The binder covered a mostly helical surface of its target, a PadR family transcriptional regulator from Cyanophyceae. Nonpolar side chains and glycines lay along neighboring helices there, with polar residues to one side and an arginine-rich stretch of loop and strand to the other. Nobody measured binding for any of these designs; every structure and outcome described here was computed.

The target sequence was: MFNETASSVNKVEHSSHFASPEEVTTTRKDEKKLKAHQEQVSHRQFAKKDASYEDITISKLEEEILNLLAGKELYGLQIIEAFAESSSGKRTIGVGSLYPTLNRLEEKGLVNSWMKDRPADERGGARRKYFRITQLGLMVMTEAEKFRRKLYEWRPAT

The starting binder, a helical minibinder of 87 residues, was: DLDDIFDEAEELLYEQVLGDEDADINYLLDNIADVRDFFDDYIEQHIHDPRERRRAYRRIRRRIRRYRRELRRLYRRRRRRRRRRRR

A model of the two together, with the target as the first chain:
């Protein structure tokens, strides 16, 4: 089942995403993806001295896309299909929302994009724009996960 | 349905333009190119008959050209308004 991130990055825009370590671990795919991604961030955090990635805010949709792109290189149709399949059709992303969101992620340095050419035997060939998460994107995503965990563990004083 | 998907994309793109009069037209044009490439992928993956495929490509290209022209007209109108205000 698809994970949602509520207030995980301290966003003021869209923080309706909820997530806890237990809820993330309820699906094998999400558990495997989360574990691999956490291990990557641990290695990189020790290599960075004074990163300000903790101040980068991302929307709920941005975080979800970063999670999907962790360890994968995908093009737009695959991203839309992944949201639909992971939510049994309940979560759809309109193409008009997807590409502006991917562009914002790229402007923030959290994803990279590049073009792959297609064989040219059909109407000039279909071009595909692929996306991948960057090192900074992994750090920002992991900070969002840590925040969700801190919220889950938080208890009122006294 | 292609037309429904395009209608949704077009509406969202128009909302971006109308909500921000200072929007960079080059950013908006780049979004249109990404939408075109998305539909190319969609057509290749979901329409298998060559005649239907060719028809779908032409339809999408026609809609994109119309939208691009409308976007450029809006941008020129905004530039003319700014020039008159400075006098």
């Amino acid at each position: 089942m698809f994970n949602e991130t509520a207030s995980s990055v301290n966003k003021v825009e869209h923080s309706s995403h909820f997530a806890s370590p237990e809820e993330v671990t309820t699906t094998r795919k999400d558990e495997k993806k989360l574990k691999a991604h956490q291990e990557q961030v641990s290695h990189r955090q020790f290599a960075k001295k004074d990163a300000s990635y903790e101040d980068i805010t991302i929307s709920k949709l941005e975080e979800e896309i970063l999670n999907l792109l962790a360890g994968k290189e995908l093009y737009g149709l695959q991203i839309i299909e992944a949201f639909a399949e992971s939510s049994s059709g309940k979560r759809t992303i309109g193409v008009g929302s997807l590409y502006p969101t991917l562009n914002r992620l790229e402007e923030k340095g959290l994803v990279n994009s590049w073009m792959k050419d297609r064989p040219a035997d059909e109407r000039g060939g279909a071009r595909r724009k692929y996306f991948r998460i960057t090192q900074l994107g992994l750090m920002v995503m992991t900070e969002a996960e840590k925040f969700r965990r801190k919220l889950y563990e938080w208890r009122p004083a006294t | 349905d292609l037309d429904d998907i395009f209608d949704e994309a077009e509406e969202l793109l128009y909302e971006q333009v109308l909500g921000d009069e200072d929007a960079d037209i080059n950013y908006l044009l780049d979004n249109i190119a990404d939408v075109r490439d998305f539909f190319d992928d969609y057509i290749e993956q979901h329409i298998h008959d060559p005649r239907e495929r060719r028809r779908a490509y032409r339809r999408i290209r026609r809609r994109i050209r119309r939208y691009r022209r409308e976007l450029r007209r809006l941008y020129r109108r905004r530039r003319r308004r700014r020039r008159r205000r400075r006098r």

The binder's first helix lay against the target's Gly96, Ser97 and Pro100. Its second helix ran from the target's Asn103, across Tyr99, Val95, Ile80 and Leu77, to Arg128 and Lys129, while its third touched the target's Arg123. Each round made one substitution in the best design so far and was judged against that design.

Round 1 changed Asn31 to Gly in the binder's second helix, where the asparagine had hydrogen-bonded to the target's Asn103. The substitution was predicted to diminish binding and was dropped. The variant could not be placed on the target with confidence, so its contacts were unknown. Glycine has no side chain to offer a partner and tends to loosen a helix, and either effect may have contributed.

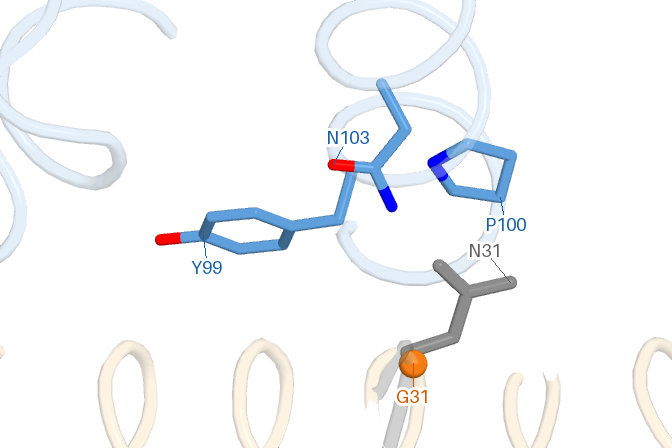
Asn31 to Gly, laid onto the earlier pose near the target's Tyr99, Pro100 and Asn103, with the old side chain in gray, the new residue in orange and target residues in blue. Only one of the repeated predictions is pictured each time, with dashes for its possible hydrogen bonds; the text counts only contacts that most of the models share.

Round 2 changed Asn31 to Ile, again replacing the side chain that bonded to the target's Asn103. This was predicted to boost binding, and the variant became the best design so far. The isoleucine packed against the target's Tyr99, Pro100 and Asn103, and the binder shifted, easing a close approach between its Glu44 and the like-charged Glu122 of the target. Tyrosine and proline rings both offer nonpolar surface, so covering them was probably worth more than the hydrogen bond. Glycine could have done neither.

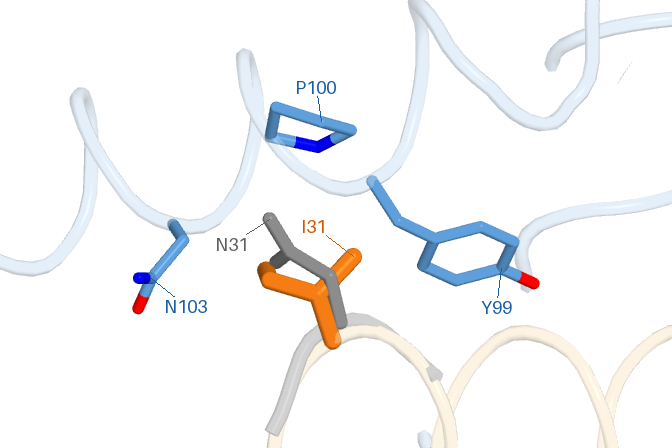
Asn31 to Ile beside the target's Tyr99, Pro100 and Asn103, with the old binder laid onto the new pose.

Round 3 changed Phe38 to Val, further along the second helix. The phenylalanine had nestled among the target's Gly76, Leu77, Ile80, Val95 and Tyr99. The prediction was for diminished binding, and Phe38 stayed. Valine still met Gly76, Val95 and Tyr99 but fell short of Leu77 and Ile80. As the pose moved, the binder's Ile31 lost the target's Asn103, its Gln45 lost Leu77, and its Glu44 drifted back toward Glu122. Although valine is also hydrophobic, it was probably too small to fill this patch.

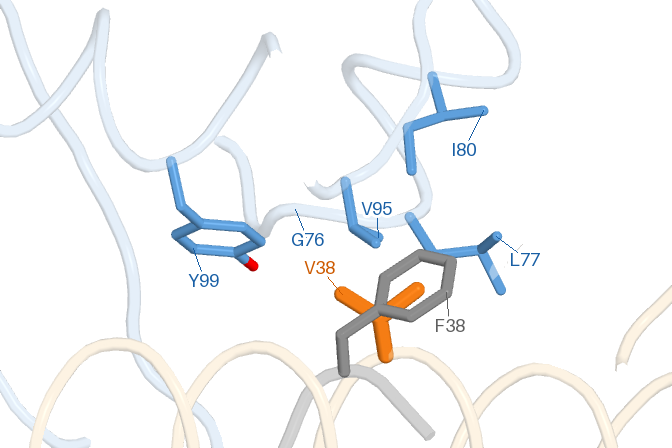
Phe38 to Val among the target's Gly76, Leu77, Ile80, Val95 and Tyr99.

In round 4 the substitution was Asp24 to Asn, at a binder loop position with no consistent hold on the target. Predicted binding was essentially unchanged, and the substitution was not kept. The asparagine found no lasting partner either, which suggested that the charge here mattered little.

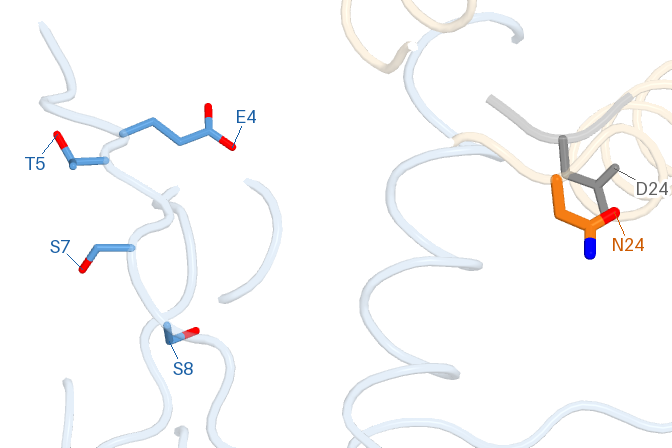
Asp24 to Asn, with the target's Glu4, Thr5, Ser7 and Ser8.

Round 5 changed Arg86 to Gln in the binder's tail, where the arginine had made no regular contact with the target. The variant was predicted to bind about as well as before and was set aside. The pose shifted somewhat, but the glutamine also stayed clear of the target, so the contacts gave no reason for the movement.

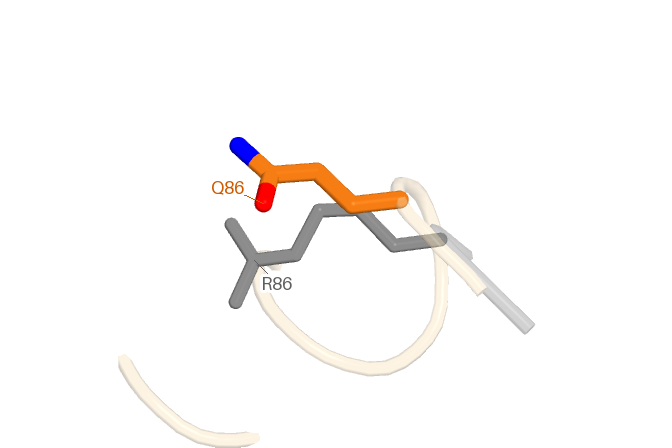
Arg86 to Gln, with the old binder laid onto the new pose and no target residue near enough to draw.

Round 6 moved to the binder's first helix and changed Leu12 to Glu. The leucine had rested on the target's Gly96. This substitution was predicted to boost binding greatly, and it joined Ile31 in the best design so far. The glutamate lay against the target's Gly94 and Gly96 and hydrogen-bonded to the backbone of Gly96 and Ser97.

Those last two residues sit in the first turn of a target helix. Backbone NH groups in such a turn lack partners within the helix and carry partial positive charge, so a carboxylate can cap them as leucine cannot. That was the likely source of the gain. Nearby, the binder's Leu13 came onto the target's Pro100, and its Gln16 met Ser97 and bonded to Arg104. The predicted boost came even though the binder's Ile31 lost touch with the target's Tyr99 and Asn103, and its Asp41 no longer packed against Arg128.

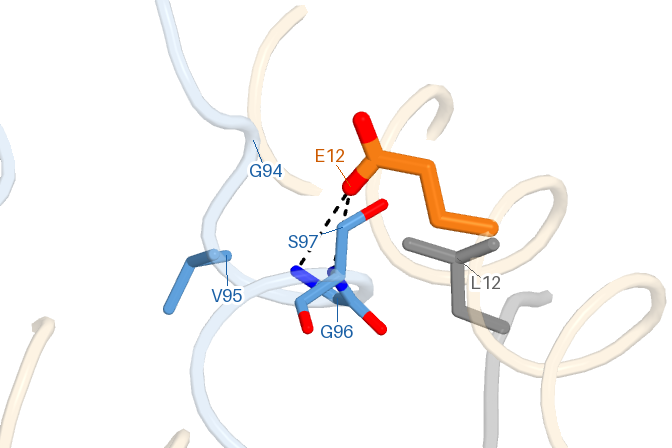
Leu12 to Glu beside the target's Gly94, Val95, Gly96 and Ser97.

Round 7 changed Glu8 to Gln, one turn earlier in the same binder helix, where the glutamate had no persistent target partner. Predicted binding held level, and Glu8 was retained. The glutamine only grazed the target's Gly94. An acid at this position apparently added little while Glu12 occupied the end of the target helix.

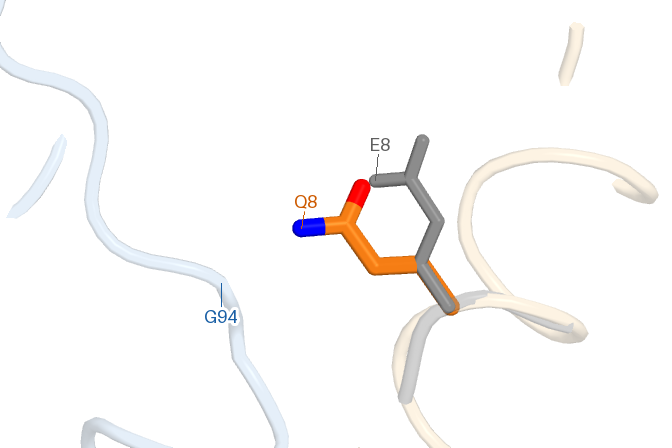
Glu8 to Gln near the target's Gly94.

Round 8 changed its neighbor, Ala9 to Thr. The alanine had just brushed the target's Val95 and Gly96. No appreciable change in binding was predicted, so the threonine was not carried forward. It did settle against Val95, and the binder's Phe38 picked up contact with the target's Gly76. The added packing may have been offset by threonine's poorer fit to a helix.

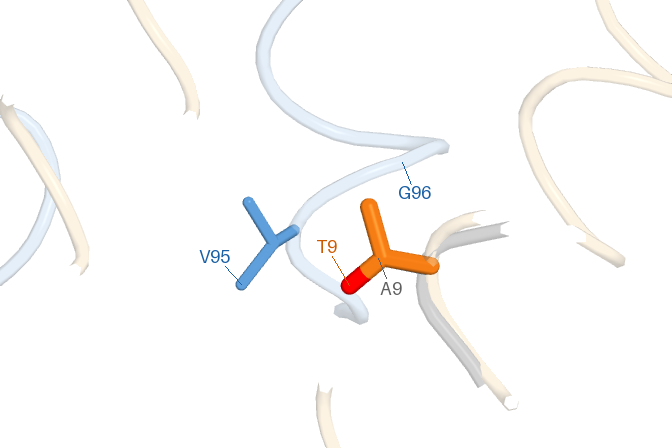
Ala9 to Thr next to the target's Val95 and Gly96.

In round 9, Tyr67 to Leu altered a residue of the binder's third helix that had not engaged the target. The predicted effect on binding was negligible, and Tyr67 remained. The leucine made no lasting contact of its own. Elsewhere, the binder's Ala9, Phe38 and Asp40 gained contact with the target's Val95, Gly76 and Gly124 respectively, while its Glu12 lost the bond to the Ser97 backbone. These scattered changes had no obvious link to position 67.

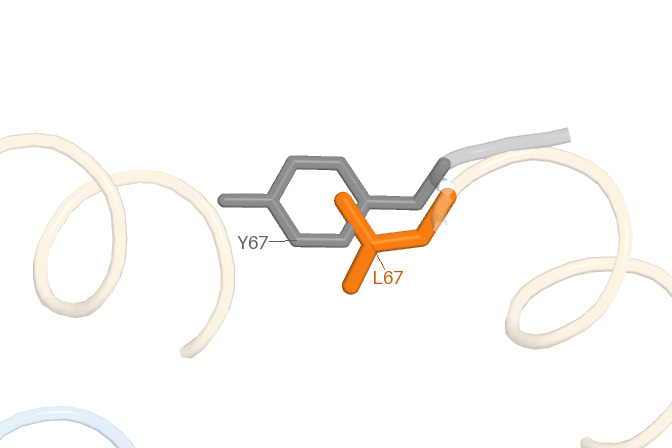
Tyr67 to Leu, with no target residue close enough to be shown.

Round 10 changed Asp37 to Asn in the binder's second helix. By then the aspartate made only glancing contact with the target's Met115. Binding was predicted to stay much the same, and the substitution was left behind. The asparagine hydrogen-bonded to the backbone of the target's Arg127 and Lys129, and the binder's Asp41 packed against Arg128 again. Giving up a negative charge beside these basic residues may have canceled the benefit of the new bonds.

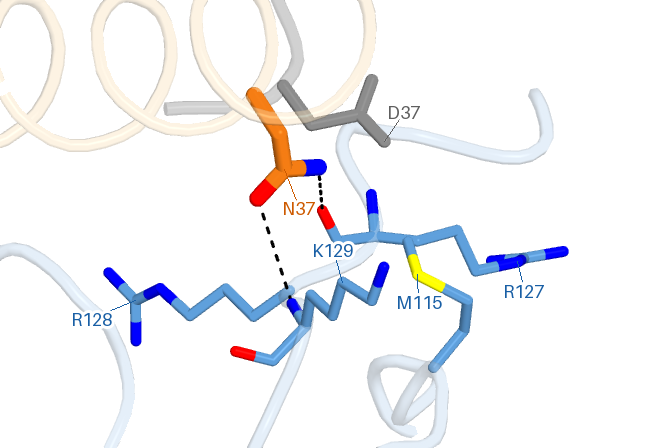
Asp37 to Asn, with the target's Met115, Arg127, Arg128 and Lys129.

Round 11 changed the binder's Glu12 to Arg. The glutamate had lain against the target's Gly94 and Gly96 and bonded to the backbone of Gly96 and Ser97. The reversal of charge was predicted to diminish binding sharply, and Glu12 was kept. Arginine merely rested on Gly96. The pose shifted, separating the binder's Gln16 from the target's Ser97 and Arg104, and its Val17 from Pro100.

Arginine's side chain donates hydrogen bonds, as backbone NH groups do, so it was probably unable to cap the helix. The binder's Glu8 moved in and bonded to the backbone of the target's Val95 and Gly96. That supported the idea that this spot attracted a carboxylate, although the replacement did not make up the predicted loss.

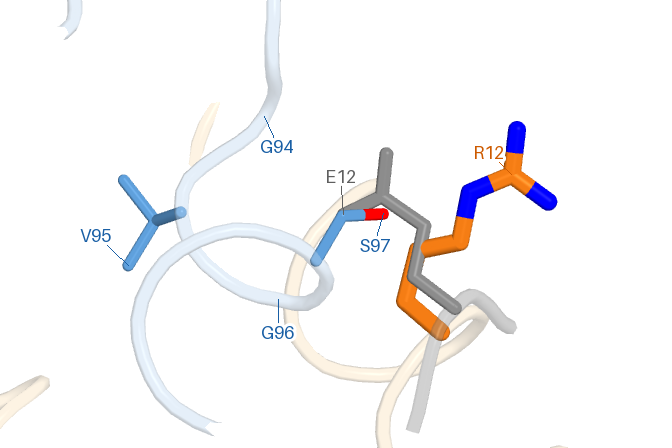
Glu12 to Arg beside the target's Gly94, Val95, Gly96 and Ser97.

Round 12 changed Ile5 to Leu near the start of the binder's first helix, where the isoleucine had lightly touched the target's Val95. Predicted binding hardly moved, and Ile5 stayed. The leucine kept no regular contact, while the binder's Glu12 gained a bond to the target's Val95 backbone and its Phe38 met Gly76. Position 5 seemed too peripheral for so mild an exchange to matter.

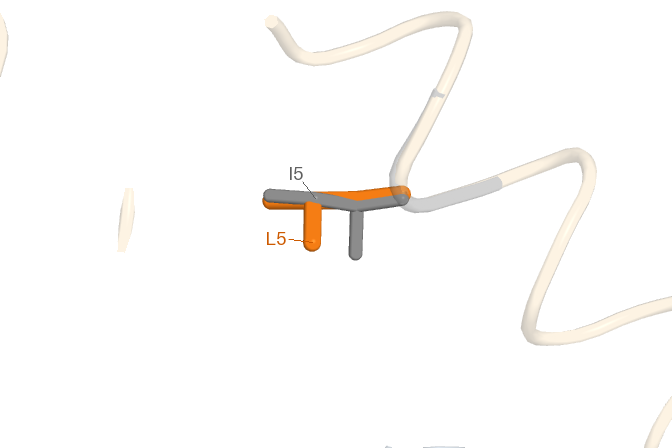
Ile5 to Leu, with the old binder laid onto the new pose and no target residue within drawing range.

In round 13 the substitution was Glu44 to Asp, late in the binder's second helix. The glutamate had skimmed the target's Arg123. The variant was predicted to bind about equally well and was not adopted. The shorter acid formed a salt bridge with the target's Arg118, but an ion pair on an exposed loop competes with water, which may explain why it added so little.

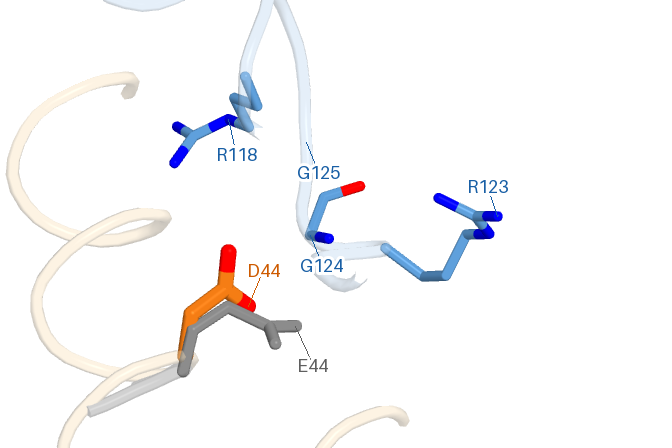
Glu44 to Asp near the target's Arg118, Arg123, Gly124 and Gly125.

Round 14 changed Asp4 to Ala in the binder's first helix, where the aspartate had no settled contact with the target. This was predicted to leave binding about where it was, and the design kept Asp4. Alanine did not engage the target either, so there was probably little to gain or lose.

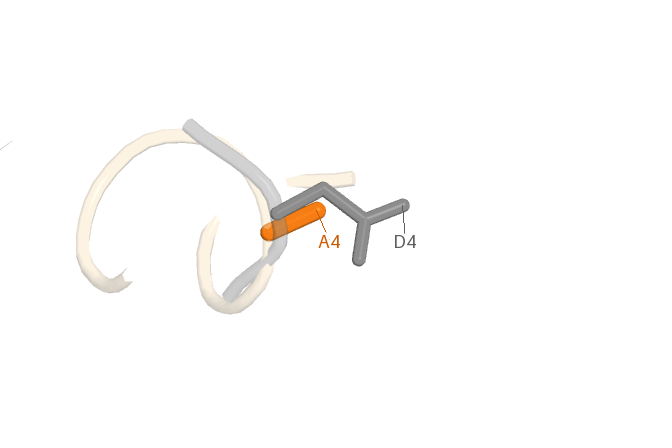
Asp4 to Ala, with no target residue near enough to appear.

Round 15 changed Tyr27 to Asp early in the binder's second helix. The tyrosine had both packed against and hydrogen-bonded to the target's Asn103. The prediction showed no clear difference in binding, and Tyr27 was retained. The aspartate gave up those contacts and sat near the target's Glu107, another negative charge, while the binder's Ile31 regained contact with Asn103. That recovery may have compensated, or this edge of the interface may simply have contributed little.

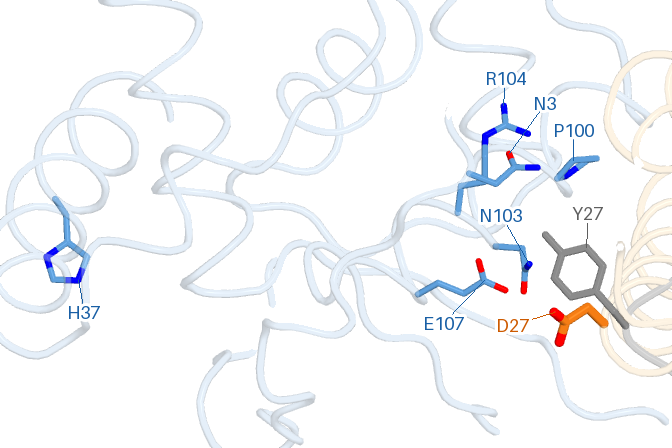
Tyr27 to Asp, with target residues including Pro100, Asn103, Arg104 and Glu107.

Round 16 changed the binder's Glu12 to Tyr, replacing the side chain that lay on the target's Gly94 and Gly96 and bonded to the Gly96 and Ser97 backbone. It was predicted to diminish binding severely and was discarded. The binder took a different pose, with the tyrosine against the target's Gly96, Ser97 and Pro100 but without the backbone bonds. Leucine, arginine and tyrosine had each touched Gly96, yet only glutamate bonded to the backbone, so capping probably mattered more than bulk.

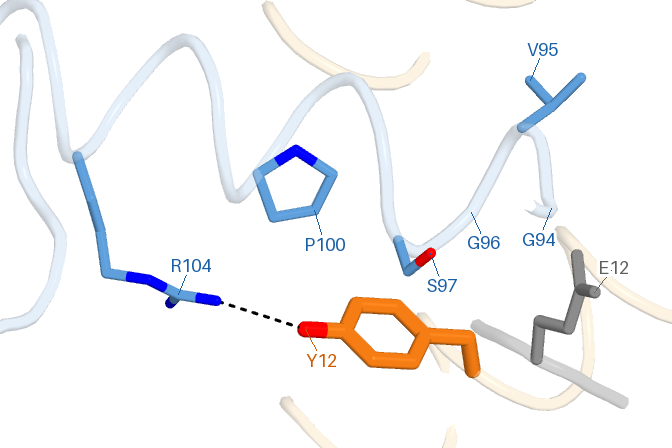
Glu12 to Tyr, with the target's Gly94, Val95, Gly96, Ser97, Pro100 and Arg104.

Round 17 changed the binder's Tyr27 to Asn, removing the ring that lay on the target's Asn103 and bonded to it. Predicted binding was about the same, and the substitution was not taken up. The asparagine hydrogen-bonded to the target's Asn103 and Glu107, and the binder's Ile31 packed against Tyr99 and Asn103 once more. With tyrosine, aspartate and asparagine all faring alike, position 27 appeared tolerant.

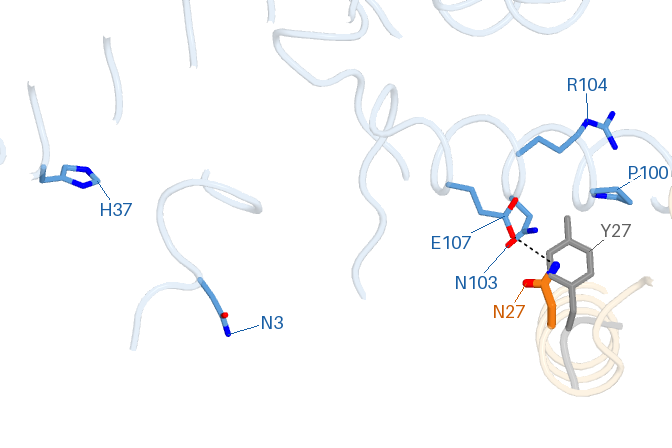
Tyr27 to Asn, with Pro100, Asn103, Arg104 and Glu107 among the target residues shown.

Round 18 changed the binder's Glu44 to Arg, at the position that only skimmed the target's Arg123. No meaningful change in binding was predicted, and Glu44 stayed. The arginine formed a salt bridge with the target's Asp121. This loop offered partners to either charge, and probably left both pairings too exposed to water to count for much.

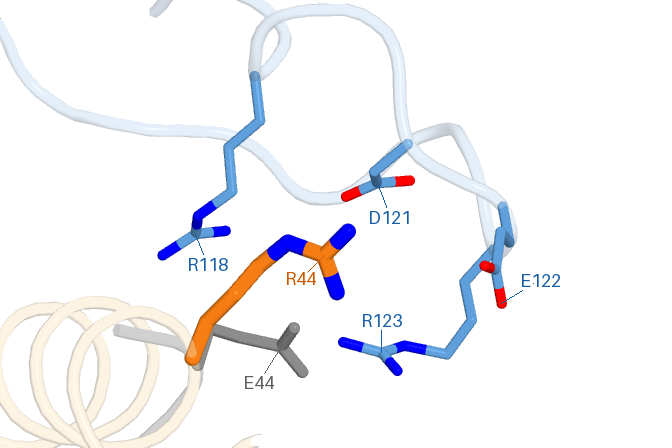
Glu44 to Arg near the target's Arg118, Asp121, Glu122 and Arg123.

The best design overall was the one from round 6, carrying Asn31 to Ile and Leu12 to Glu. It was predicted to bind far better than the starting binder, and its interface was modelled with confidence.

Its sequence was: DLDDIFDEAEEELYEQVLGDEDADINYLLDIIADVRDFFDDYIEQHIHDPRERRRAYRRIRRRIRRYRRELRRLYRRRRRRRRRRRR

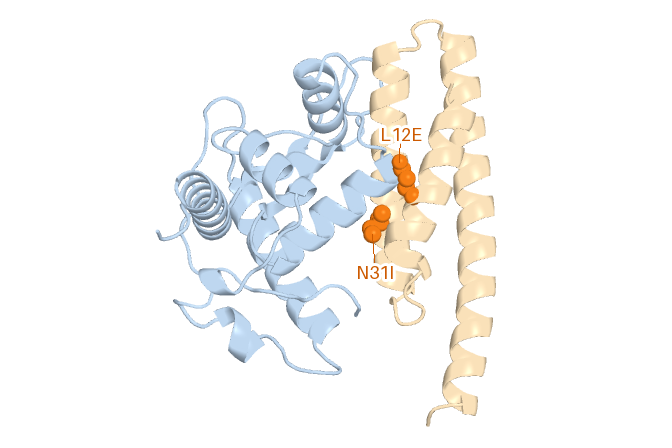
The whole final complex, with the target in pale blue, the binder in pale orange and the side chains of the binder's Glu12 and Ile31 as orange spheres.

For this target, the predictions favored a glutamate at binder position 12, placed to accept hydrogen bonds from the target's backbone at Gly96 and Ser97. They favored a large hydrophobic side chain such as phenylalanine at position 38, reaching the target's Leu77, Ile80, Val95 and Tyr99, and a nonpolar one such as isoleucine at position 31, against Pro100.

Other contacts surrounded these anchors, although no substitution tested them. The binder's Leu13, Gln16 and Val17 gathered around the target's Pro100, with Gln16 also bonding to Arg104, and its Val35 lay on the target's Val95. The binder's Asp34 paired with the target's Lys129, its Asp41 with Arg118 and Arg128, and its Gln45 bonded to Glu81.

The predictions argued against a basic, aromatic or purely hydrophobic residue at binder position 12, a small side chain at 38, and glycine at 31. They were largely indifferent to new hydrogen bonds and salt bridges at positions 27, 37 and 44, and to changes away from the interface. What they favored was capping the exposed end of the target's helix while keeping the nonpolar surface beside it well covered.